# Designing a minibinder against B1L550

The target is the protein with UniProt accession B1L550, or possibly one domain of it.

Target sequence: MRLPEELLERARDIHSEAPSHRIKLDRVGSFGLKVPVEFKGFLLLAEADVWVSLPEGRRGVDLSRQVEAIYELSNPPKDPFSLCREAAISLLEKLNYADSSGVSIRFDAPLQDGESLKYYGVEISSIASDEIINKIRVEILGMTACPCTAELIRAYKSSEIAATHTQRSLGILEVSTKAEHPDPDKLASIIERAMSSPLRTYTKRPDEGGLVIRSLSNARLAEDVVREMIHLFLEEFGHLPEDTHILAAVRSMESVHMHDIYAERSFSLDEIRKEISSH

The starting design, a 98-residue minibinder: SPEEAERLADEFRELAERLGYDEIEVTREGNRFTVEAERNGVRVRITVTRDGEEIRVTVEIEKDGKRIRFEYRFTSPEKLEKILKEIERIIRLFLEEE

This is the structural model for those sequences.
């Protein structure tokens, strides 16, 4: 049922009124929107959140305009990074009472894995005000092998047994920058290269054996996985603004423990360069 | 090279022309090129700098007393066409009225 449009002239504009309590709000928006995106030739279903700030003197946000803004930009489907940045700017321009706007977009990114695909998690956001802050979080699973157990087994049977426990580990890189979002495939590659071995969608026995041997040959502490992530990140993304903030982390689901192991470092590019140059 | 930064600045001058800007100023300070234009109360300032292999593009858009600034930093020239299209779409958002 559609109501007559003539009623718009007789009804109060509730949103533009002053509120009873003049309190600003930081984020008012629509969350969990389903949005089509195009990434590396794939049409993917993404989930988006959109919001704006609300000043103390305005009672409500035009929520339908928020939703309309991102859906207009998503048709036809396009690159999620461009969509994220453009939508954040569009919200701020269209909802001119807001001091800031934000968009987040989440999707599983495809990655070639031999003759098949595997997927890794991507969440991006853009926060627009008098400038724009772009953030990306990439999560991908890999395999880690424990060097401590490997060394104990080597000492026990120095030439007869090469063994240690292996497990899935979740690698995380999160980048917040004033420049455009970093390439998620490069972030995923950094994480995988820091691990003992990548994980595969499926393997046959000869390939599975090779994967295990690779991981044993490249055993690493969770702490050293994080350090290697940082090293590789600086090689690839050292050109980003100096106030770019990074979080590098690994959560290892240790196969011989009832609990996970976690290692993390956050830093700005300026901070880490000073730290490294002091050696 | 300085020649590549100048060609990039020309690309942004042409972008402004496509958006209907007719008073476009391009200035140079060494390896930095600045394209400035105004149309219908929408002011745009695009600064292009090349430092070695890194290209830096800064965009400032001002409308109705509000200003937004954003930037691109890239080393791969094949990204240029995508970046130009994105900047054009963003500026067009400010030029259009509802």
């Amino acid at each position: 049922m559609r109501l007559p449009e003539e009623l718009l002239e007789r009804a109060r504009d509730i949103h533009s009124e002053a509120p009873s309590h003049r309190i600003k709000l930081d984020r008012v928006g629509s969350f969990g929107l389903k949005v089509p995106v195009e990434f590396k030739g794939f049409l993917l279903l993404a989930e988006a959140d959109v919001w704006v700030s609300l000043p103390e003197g305005r009672r409500g946000v035009d929520l339908s305009r928020q939703v309309e803004a991102i859906y207009e930009l998503s048709n036809p489907p396009k690159d999620p990074f461009s969509l994220c940045r453009e939508a954040a700017i569009s919200l701020l321009e269209k909802l001119n009472y807001a001091d800031s706007s934000g968009v987040s977009i989440r999707f599983d990114a495809p990655l070639q894995d031999g003759e098949s695909l595997k997927y890794y998690g991507v969440e991006i956001s853009s926060i627009a005000s008098d400038e724009i802050i772009n953030k990306i979080r990439v999560e991908i699973l890999g395999m880690t092998a424990c060097p401590c157990t490997a060394e104990l087994i080597r000492a026990y049977k120095s030439s007869e047994i090469a063994a240690t426990h292996t497990q899935r580990s979740l690698g995380i890189l999160e980048v917040s920058t004033k420049a455009e979002h970093p390439d998620p495939d490069k972030l995923a590659s950094i994480i995988e290269r820091a691990m003992s071995s990548p994980l595969r969608t499926y393997t046959k026995r000869p390939d599975e054996g090779g994967l295990v041997i690779r991981s044993l040959s490249n055993a690493r502490l969770a702490e050293d996985v994080v350090r290697e992530m940082i090293h590789l990140f600086l090689e690839e993304f050292g050109h980003l603004p100096e106030d770019t903030h990074i979080l590098a982390a690994v959560r290892s689901m240790e196969s011989v423990h009832m609990h996970d192991i976690y290692a993390e470092r956050s830093f700005s590019l300026d901070e880490i360069r000073k730290e490294i140059s002091s050696h | 090279s300085p020649e590549e930064a100048e060609r990039l600045a020309d690309e942004f001058r042409e972008l402004a022309e496509r958006l209907g800007y007719d008073e476009i100023e391009v200035t140079r300070e060494g390896n930095r090129f600045t394209v400035e234009a105004e149309r219908n109360g929408v002011r745009v300032r695009i600064t292009v700098t090349r430092d070695g292999e890194e290209i830096r593009v800064t965009v400032e858009i001002e409308k109705d007393g509000k200003r937004i600034r954003f930037e691109y930093r890239f080393t791969s020239p094949e990204k240029l066409e995508k970046i130009l299209k994105e900047i054009e779409r963003i500026i067009r958002l400010f030029l259009e009225e509802e």

The site on the target combines a helical face bearing Ser82, Arg85, Glu86, Ile89, Ser90 and Glu93, accessible backbone at Asp130, Ile132 and Glu180, and a loop carrying His239 and Pro241. The binder meets it mainly with helix 2 and strand 5.

All structures and binding effects here are computed, not measured. Each variant is built from the best design so far, called the working design, and compared with it.

## 1. F94N

Binder Phe94, on helix 2, rests against target Ile89 and Glu93. Carrying F94N, the binder is predicted to be severely impaired in binding relative to the working design. No reliable bound arrangement emerges. The small, polar asparagine probably cannot replace the aromatic ring as a cover for target Ile89, and Phe94 stays.

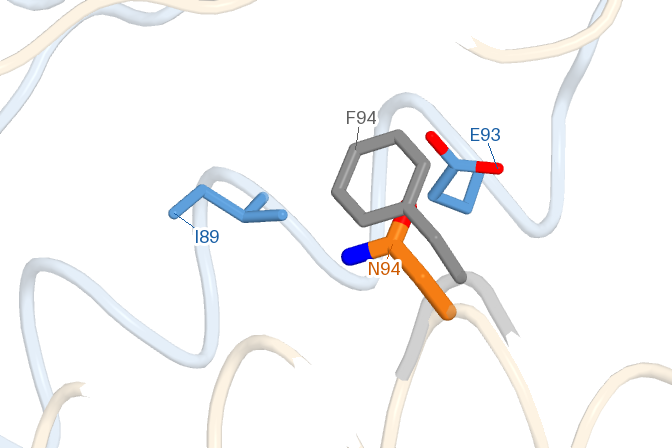
F94N beside target Ile89 and Glu93, with the old side chain gray, the new one orange and target residues blue. Throughout, dashed lines are the polar contacts of just the one model drawn; the description keeps to bonds found in a majority of the models.

## 2. P2E/K79E/I83A

Binder Pro2 lies on helix 1, and Lys79 and Ile83 on helix 2, all without lasting target contact. The prediction for P2E/K79E/I83A: a far worse binder, which is set aside. The replacements make no lasting contact either. Shortening Ile83 may loosen the binder's own packing, but its effect is not isolated.

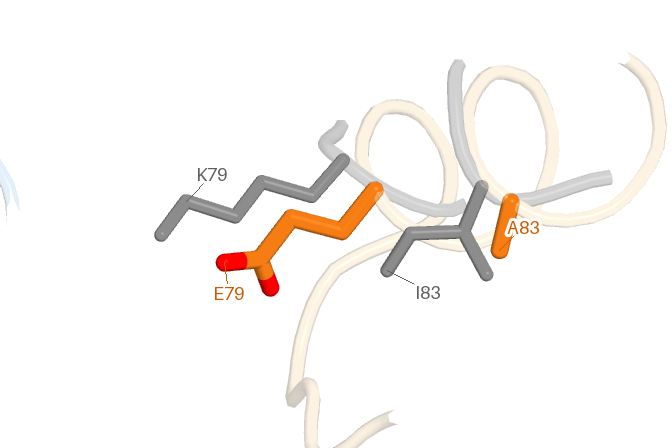
K79E and I83A, with no target residue near enough to draw.

## 3. P2E/V44I

Neither binder Pro2 nor Val44, on strand 3, engages the target. Versus the working design, P2E/V44I is expected to bind about equally well. The new side chains also stay off the interface, although binder Arg69 loses its backbone hydrogen bond to target Ile132. The starting sequence remains the working design.

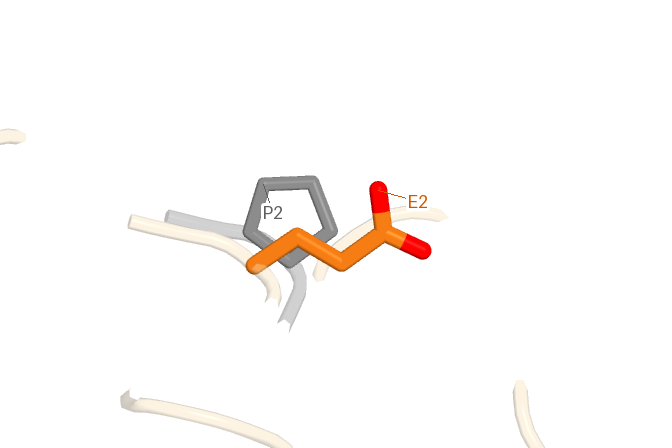
P2E, with no target residue in drawing range.

## 4. P2E/A5L

Binder Ala5, like Pro2, sits on helix 1 without consistently touching the target. The P2E/A5L form is predicted to grip the target more tightly, and it becomes the working design. Neither new residue gains a contact. Leucine's larger nonpolar side chain may help helix 1 settle against the rest of the binder.

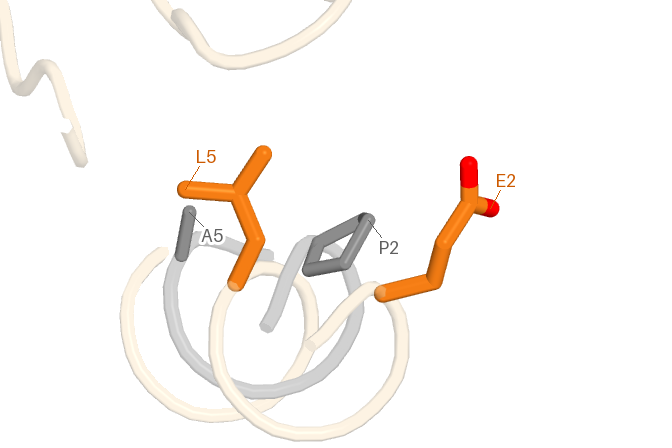
P2E and A5L, with no target residue close enough to show.

## 5. L5A

This mutation returns binder Leu5, which is off the interface, to alanine while keeping Glu2. As for L5A, the binder ends up with worse modelled binding, so Leu5 is retained. Ala5 makes no target contact, but binder Glu71 loses its packing against target Lys178. The reversal isolates a contribution from Leu5, presumably an indirect one through the fold.

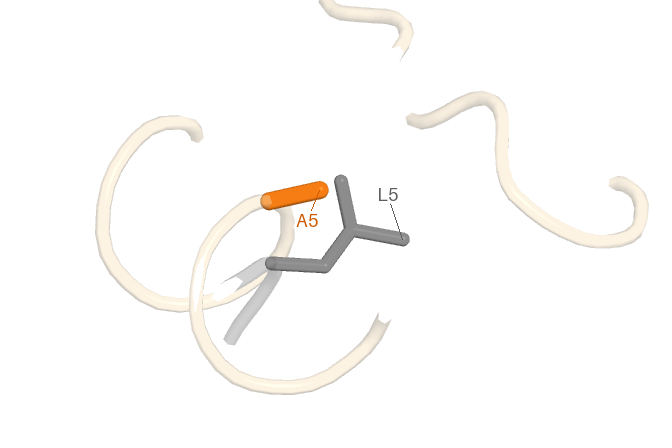
L5A, with no target residue near enough to appear.

## 6. L5A/E71L/R73T

The same reversal now accompanies two mutations on strand 5. Binder Glu71 lies against target Lys178 and Ala179, while binder Arg73 touches target Ala179 and Pro241 and hydrogen-bonds to the His239 backbone. Both use their own backbones to bond to target Glu180.

With L5A/E71L/R73T, predicted binding is slightly impaired, and the variant is dropped. Leu71 preserves the glutamate's contacts, but Thr73 keeps only the backbone bond. Since L5A is harmful alone, the decline cannot be assigned to the strand mutations.

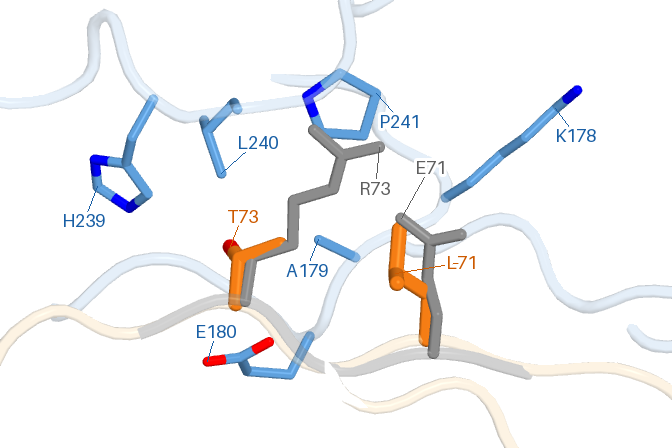
R73T and E71L with target Lys178, Ala179, Glu180, His239 and Pro241.

## 7. K66R/E71L/K85E

Binder Lys66, on strand 5, hydrogen-bonds to the backbone of target Asn96. Binder Glu71 has the contacts just described, and Lys85 on helix 2 has none that persist. For K66R/E71L/K85E, the computation gives essentially no change in binding, and the working design stands.

Arg66 additionally reaches target Leu92 and the Ala98 backbone, while Leu71 again retains the old contacts. Binder Ile68 and Arg73 pick up target Ile132 and His239, respectively. Extra contacts evidently do not guarantee a better prediction.

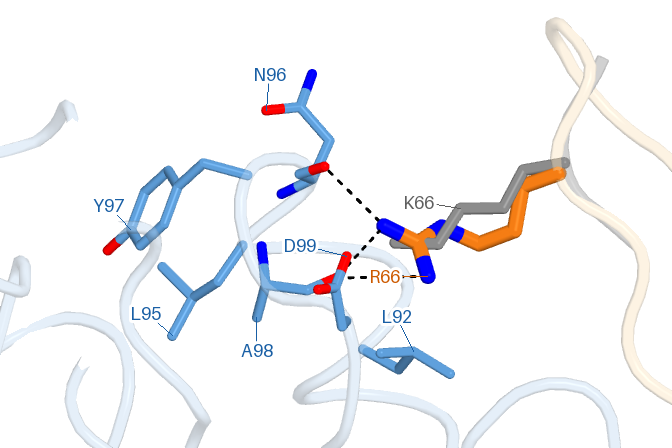
K66R among target residues including Leu92, Asn96 and Ala98.

## 8. I68Y/E97H

Binder Ile68, on strand 5, sits against target Ile89, whereas binder Glu97 is a loop residue with no regular partner. Against the working design, I68Y/E97H is predicted to bind far worse and is discarded. Its new contacts are unknown. A bulky tyrosine may fit poorly beside target Ile89, though E97H could also contribute.

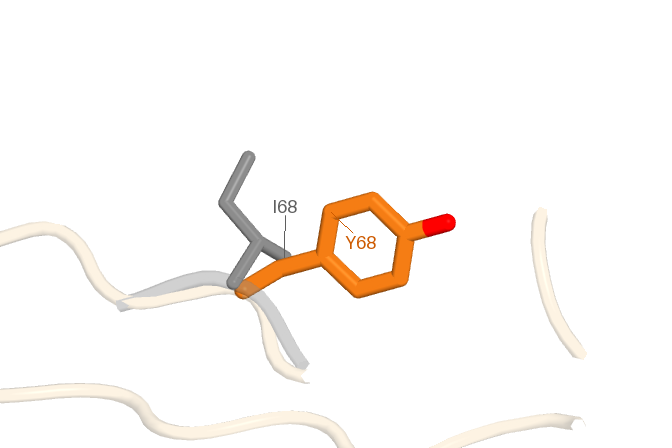
I68Y, with the old binder overlaid on the new pose and no target residue in range.

## 9. L5A/V42I/L95A

Binder Leu5, Val42 on strand 3 and Leu95 on helix 2 all lack stable target contacts. The L5A/V42I/L95A form is expected to hold the target much less tightly and is not kept. The replacements gain no contacts, and binder Glu71 again loses target Lys178. Removing two leucines plausibly weakens the fold that supports the interface.

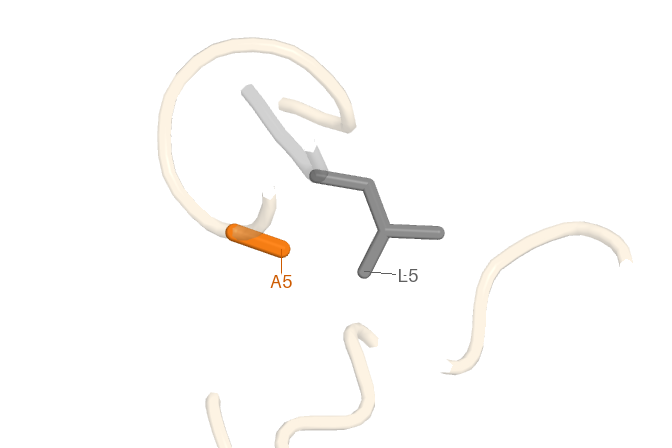
L5A, with no target residue close enough to draw.

## 10. T49E/E54T/K66R/R73V

Binder Thr49, on strand 3, is off the interface, and Glu54, on strand 4, grazes target His239. Binder Lys66 bonds to target Asn96, and binder Arg73 meets target Ala179, Glu180, His239 and Pro241. With T49E/E54T/K66R/R73V, the binder ends up with slightly better predicted binding, and all four mutations carry forward.

Glu49 and Thr54 add no contacts. Arg66 leans on target Leu92 and bonds to the backbones of Leu92, Asn96 and Ala98, a role suited to its branched hydrogen-bond donor group. Val73 keeps the Glu180 bond and nestles against target Ala179, His239 and Pro241; valine also favors strands. Either could help, but neither is tested alone.

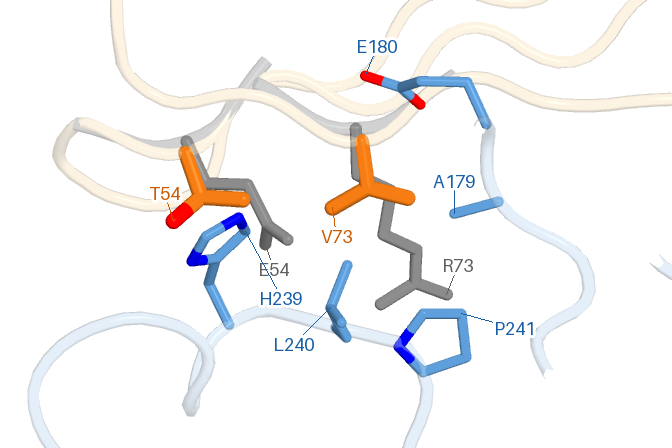
R73V and E54T near target Ala179, Glu180, His239 and Pro241.

## 11. F12I/F74I/I83Y

Binder Phe74, on strand 5, brushes target Glu180, while binder Phe12 on helix 1 and Ile83 make no lasting contact. Carrying F12I/F74I/I83Y, the binder is roughly unchanged in computed binding, so the variant is not adopted.

Neither new isoleucine engages the target, but Tyr83 reaches target Glu180. Elsewhere, some packing is gained and some lost, and binder Lys79 approaches the like-charged target Lys186. These effects may cancel.

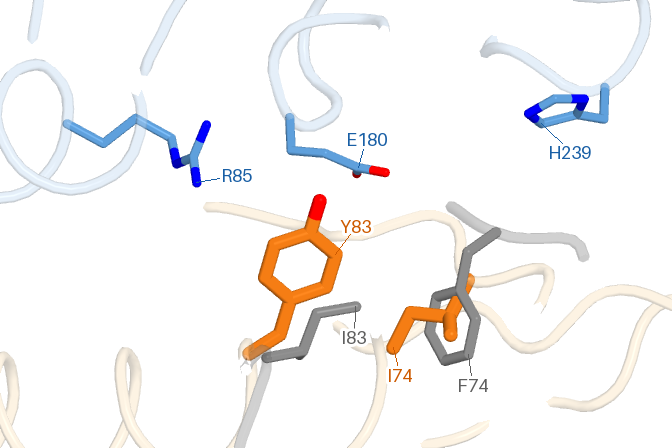
I83Y and F74I with target Arg85, Glu180 and His239.

## 12. I83Y/L93M

On binder helix 2, Ile83 has no regular target partner, and Leu93 rests on target Ser90. The prediction for I83Y/L93M: a much poorer binder, with no dependable placement on the target. It is rejected. Tyr83 is tolerated alongside F12I/F74I, so it may crowd the binder's interior when those phenylalanines remain. This pair alone cannot separate its effect from that of Met93.

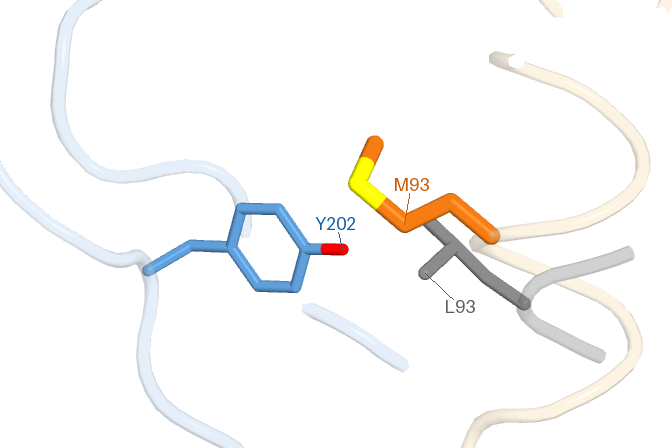
L93M and target Tyr202, with the old binder overlaid on the new pose.

## 13. E71M/E98R

Binder Glu71 touches target Lys178 and pairs backbones with target Glu180. Glu98, at the binder's tail, has no persistent contact in the working design. Versus that design, E71M/E98R is predicted to bind better, and both mutations are kept.

Met71 makes the same contacts as before, and Arg98 only skims target Glu93, so the contacts explain little. Removing two negative charges and adding a positive one may suit this acid-rich site.

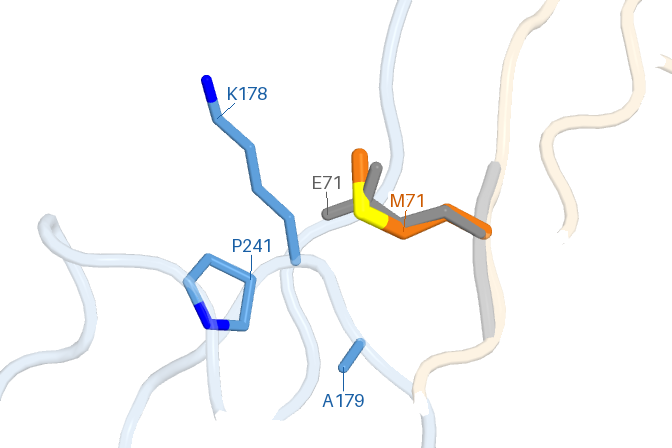
E71M beside target Lys178, Ala179 and Pro241.

## 14. L93M

Binder Leu93, still against target Ser90, now changes alone. The L93M form is modelled as gripping the target about as tightly, and leucine stays. Met93 touches target Leu73, Glu86 and Ser90, but among other shifts, binder Ile68 and Val73 lose some packing, perhaps offsetting the gain. This points to Tyr83, or the combination, as the problem in variant 12, although the backgrounds differ.

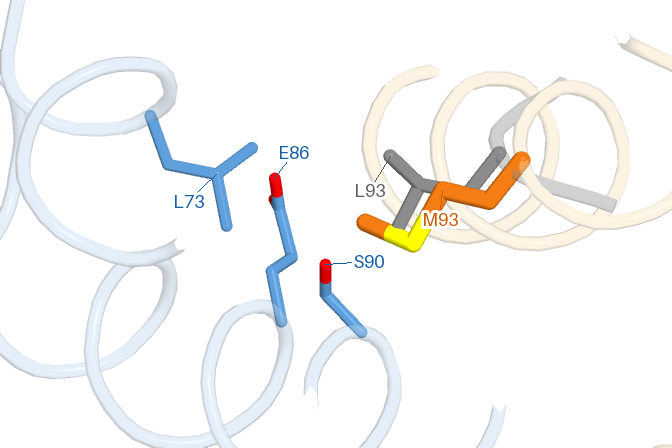
L93M with target Leu73, Glu86 and Ser90.

## 15. V73R/E86Y

Binder Val73 contacts target Ala179, Glu180, His239 and Pro241. Binder Glu86, on helix 2, hydrogen-bonds to target Ser82 and forms a salt bridge with target Arg85, despite lying against the target's own Glu86. As for V73R/E86Y, the binder is predicted to end up binding far worse, and the variant is discarded.

No trustworthy complex emerges. Because earlier working designs accommodate Arg73, losing the glutamate's polar interactions to a bulky, neutral tyrosine is the likelier cause.

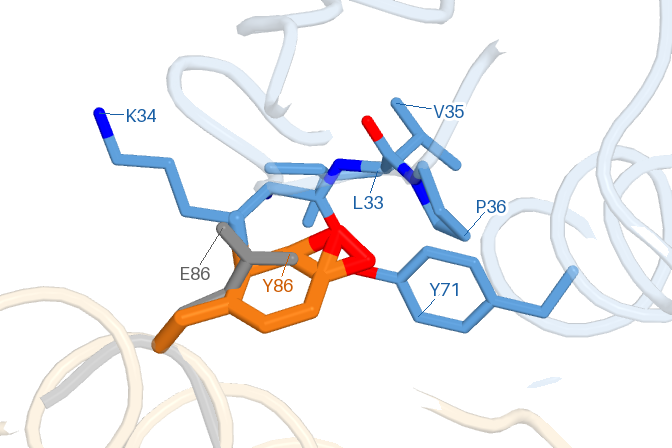
E86Y with target Leu33, Lys34, Val35, Pro36 and Tyr71, the old binder overlaid on the new pose.

## The final design and what the target asks of a binder

The best design is variant 13, which carries P2E/A5L/T49E/E54T/K66R/E71M/R73V/E98R. It is predicted to bind far better than the starting design, with a confidently modelled interface.

Final sequence: SEEELERLADEFRELAERLGYDEIEVTREGNRFTVEAERNGVRVRITVERDGETIRVTVEIEKDGRRIRFMYVFTSPEKLEKILKEIERIIRLFLEER

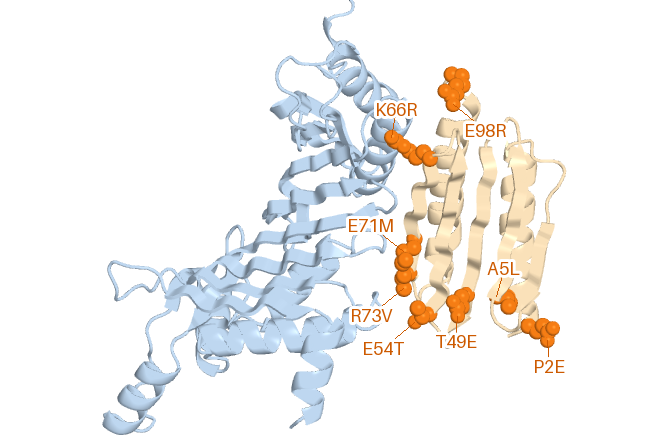
The final complex, with the target pale blue, the binder pale orange and side chains that differ from the start as orange spheres.

The predictions favor a binder strand whose backbone bonds to target Asp130, Ile132 and Glu180 through positions 69, 71 and 73. Position 71 accepts glutamate, leucine or methionine, and position 73 arginine or valine, with Met71 and Val73 in the best design. Nonpolar binder residues Ile68, Phe70, Ile90 and Phe94 surround target Ile89, with the clearest evidence for Phe94. Nearby, binder position 93 takes leucine or methionine.

Around this center, the favored design places polar partners: binder Arg66 at the target loop containing Asn96, binder Lys63 opposite target Glu93, binder Glu86 opposite target Arg85, and binder Arg89 opposite target Glu86. Away from the interface, leucine is preferred to alanine at binder position 5.

The predictions argue against a small polar residue at binder position 94. Less certainly, since these mutations come in groups, they also discourage tyrosine at 68 or 86, tyrosine at 83 without room made for it, and trimming Ile83 or Leu95 to alanine.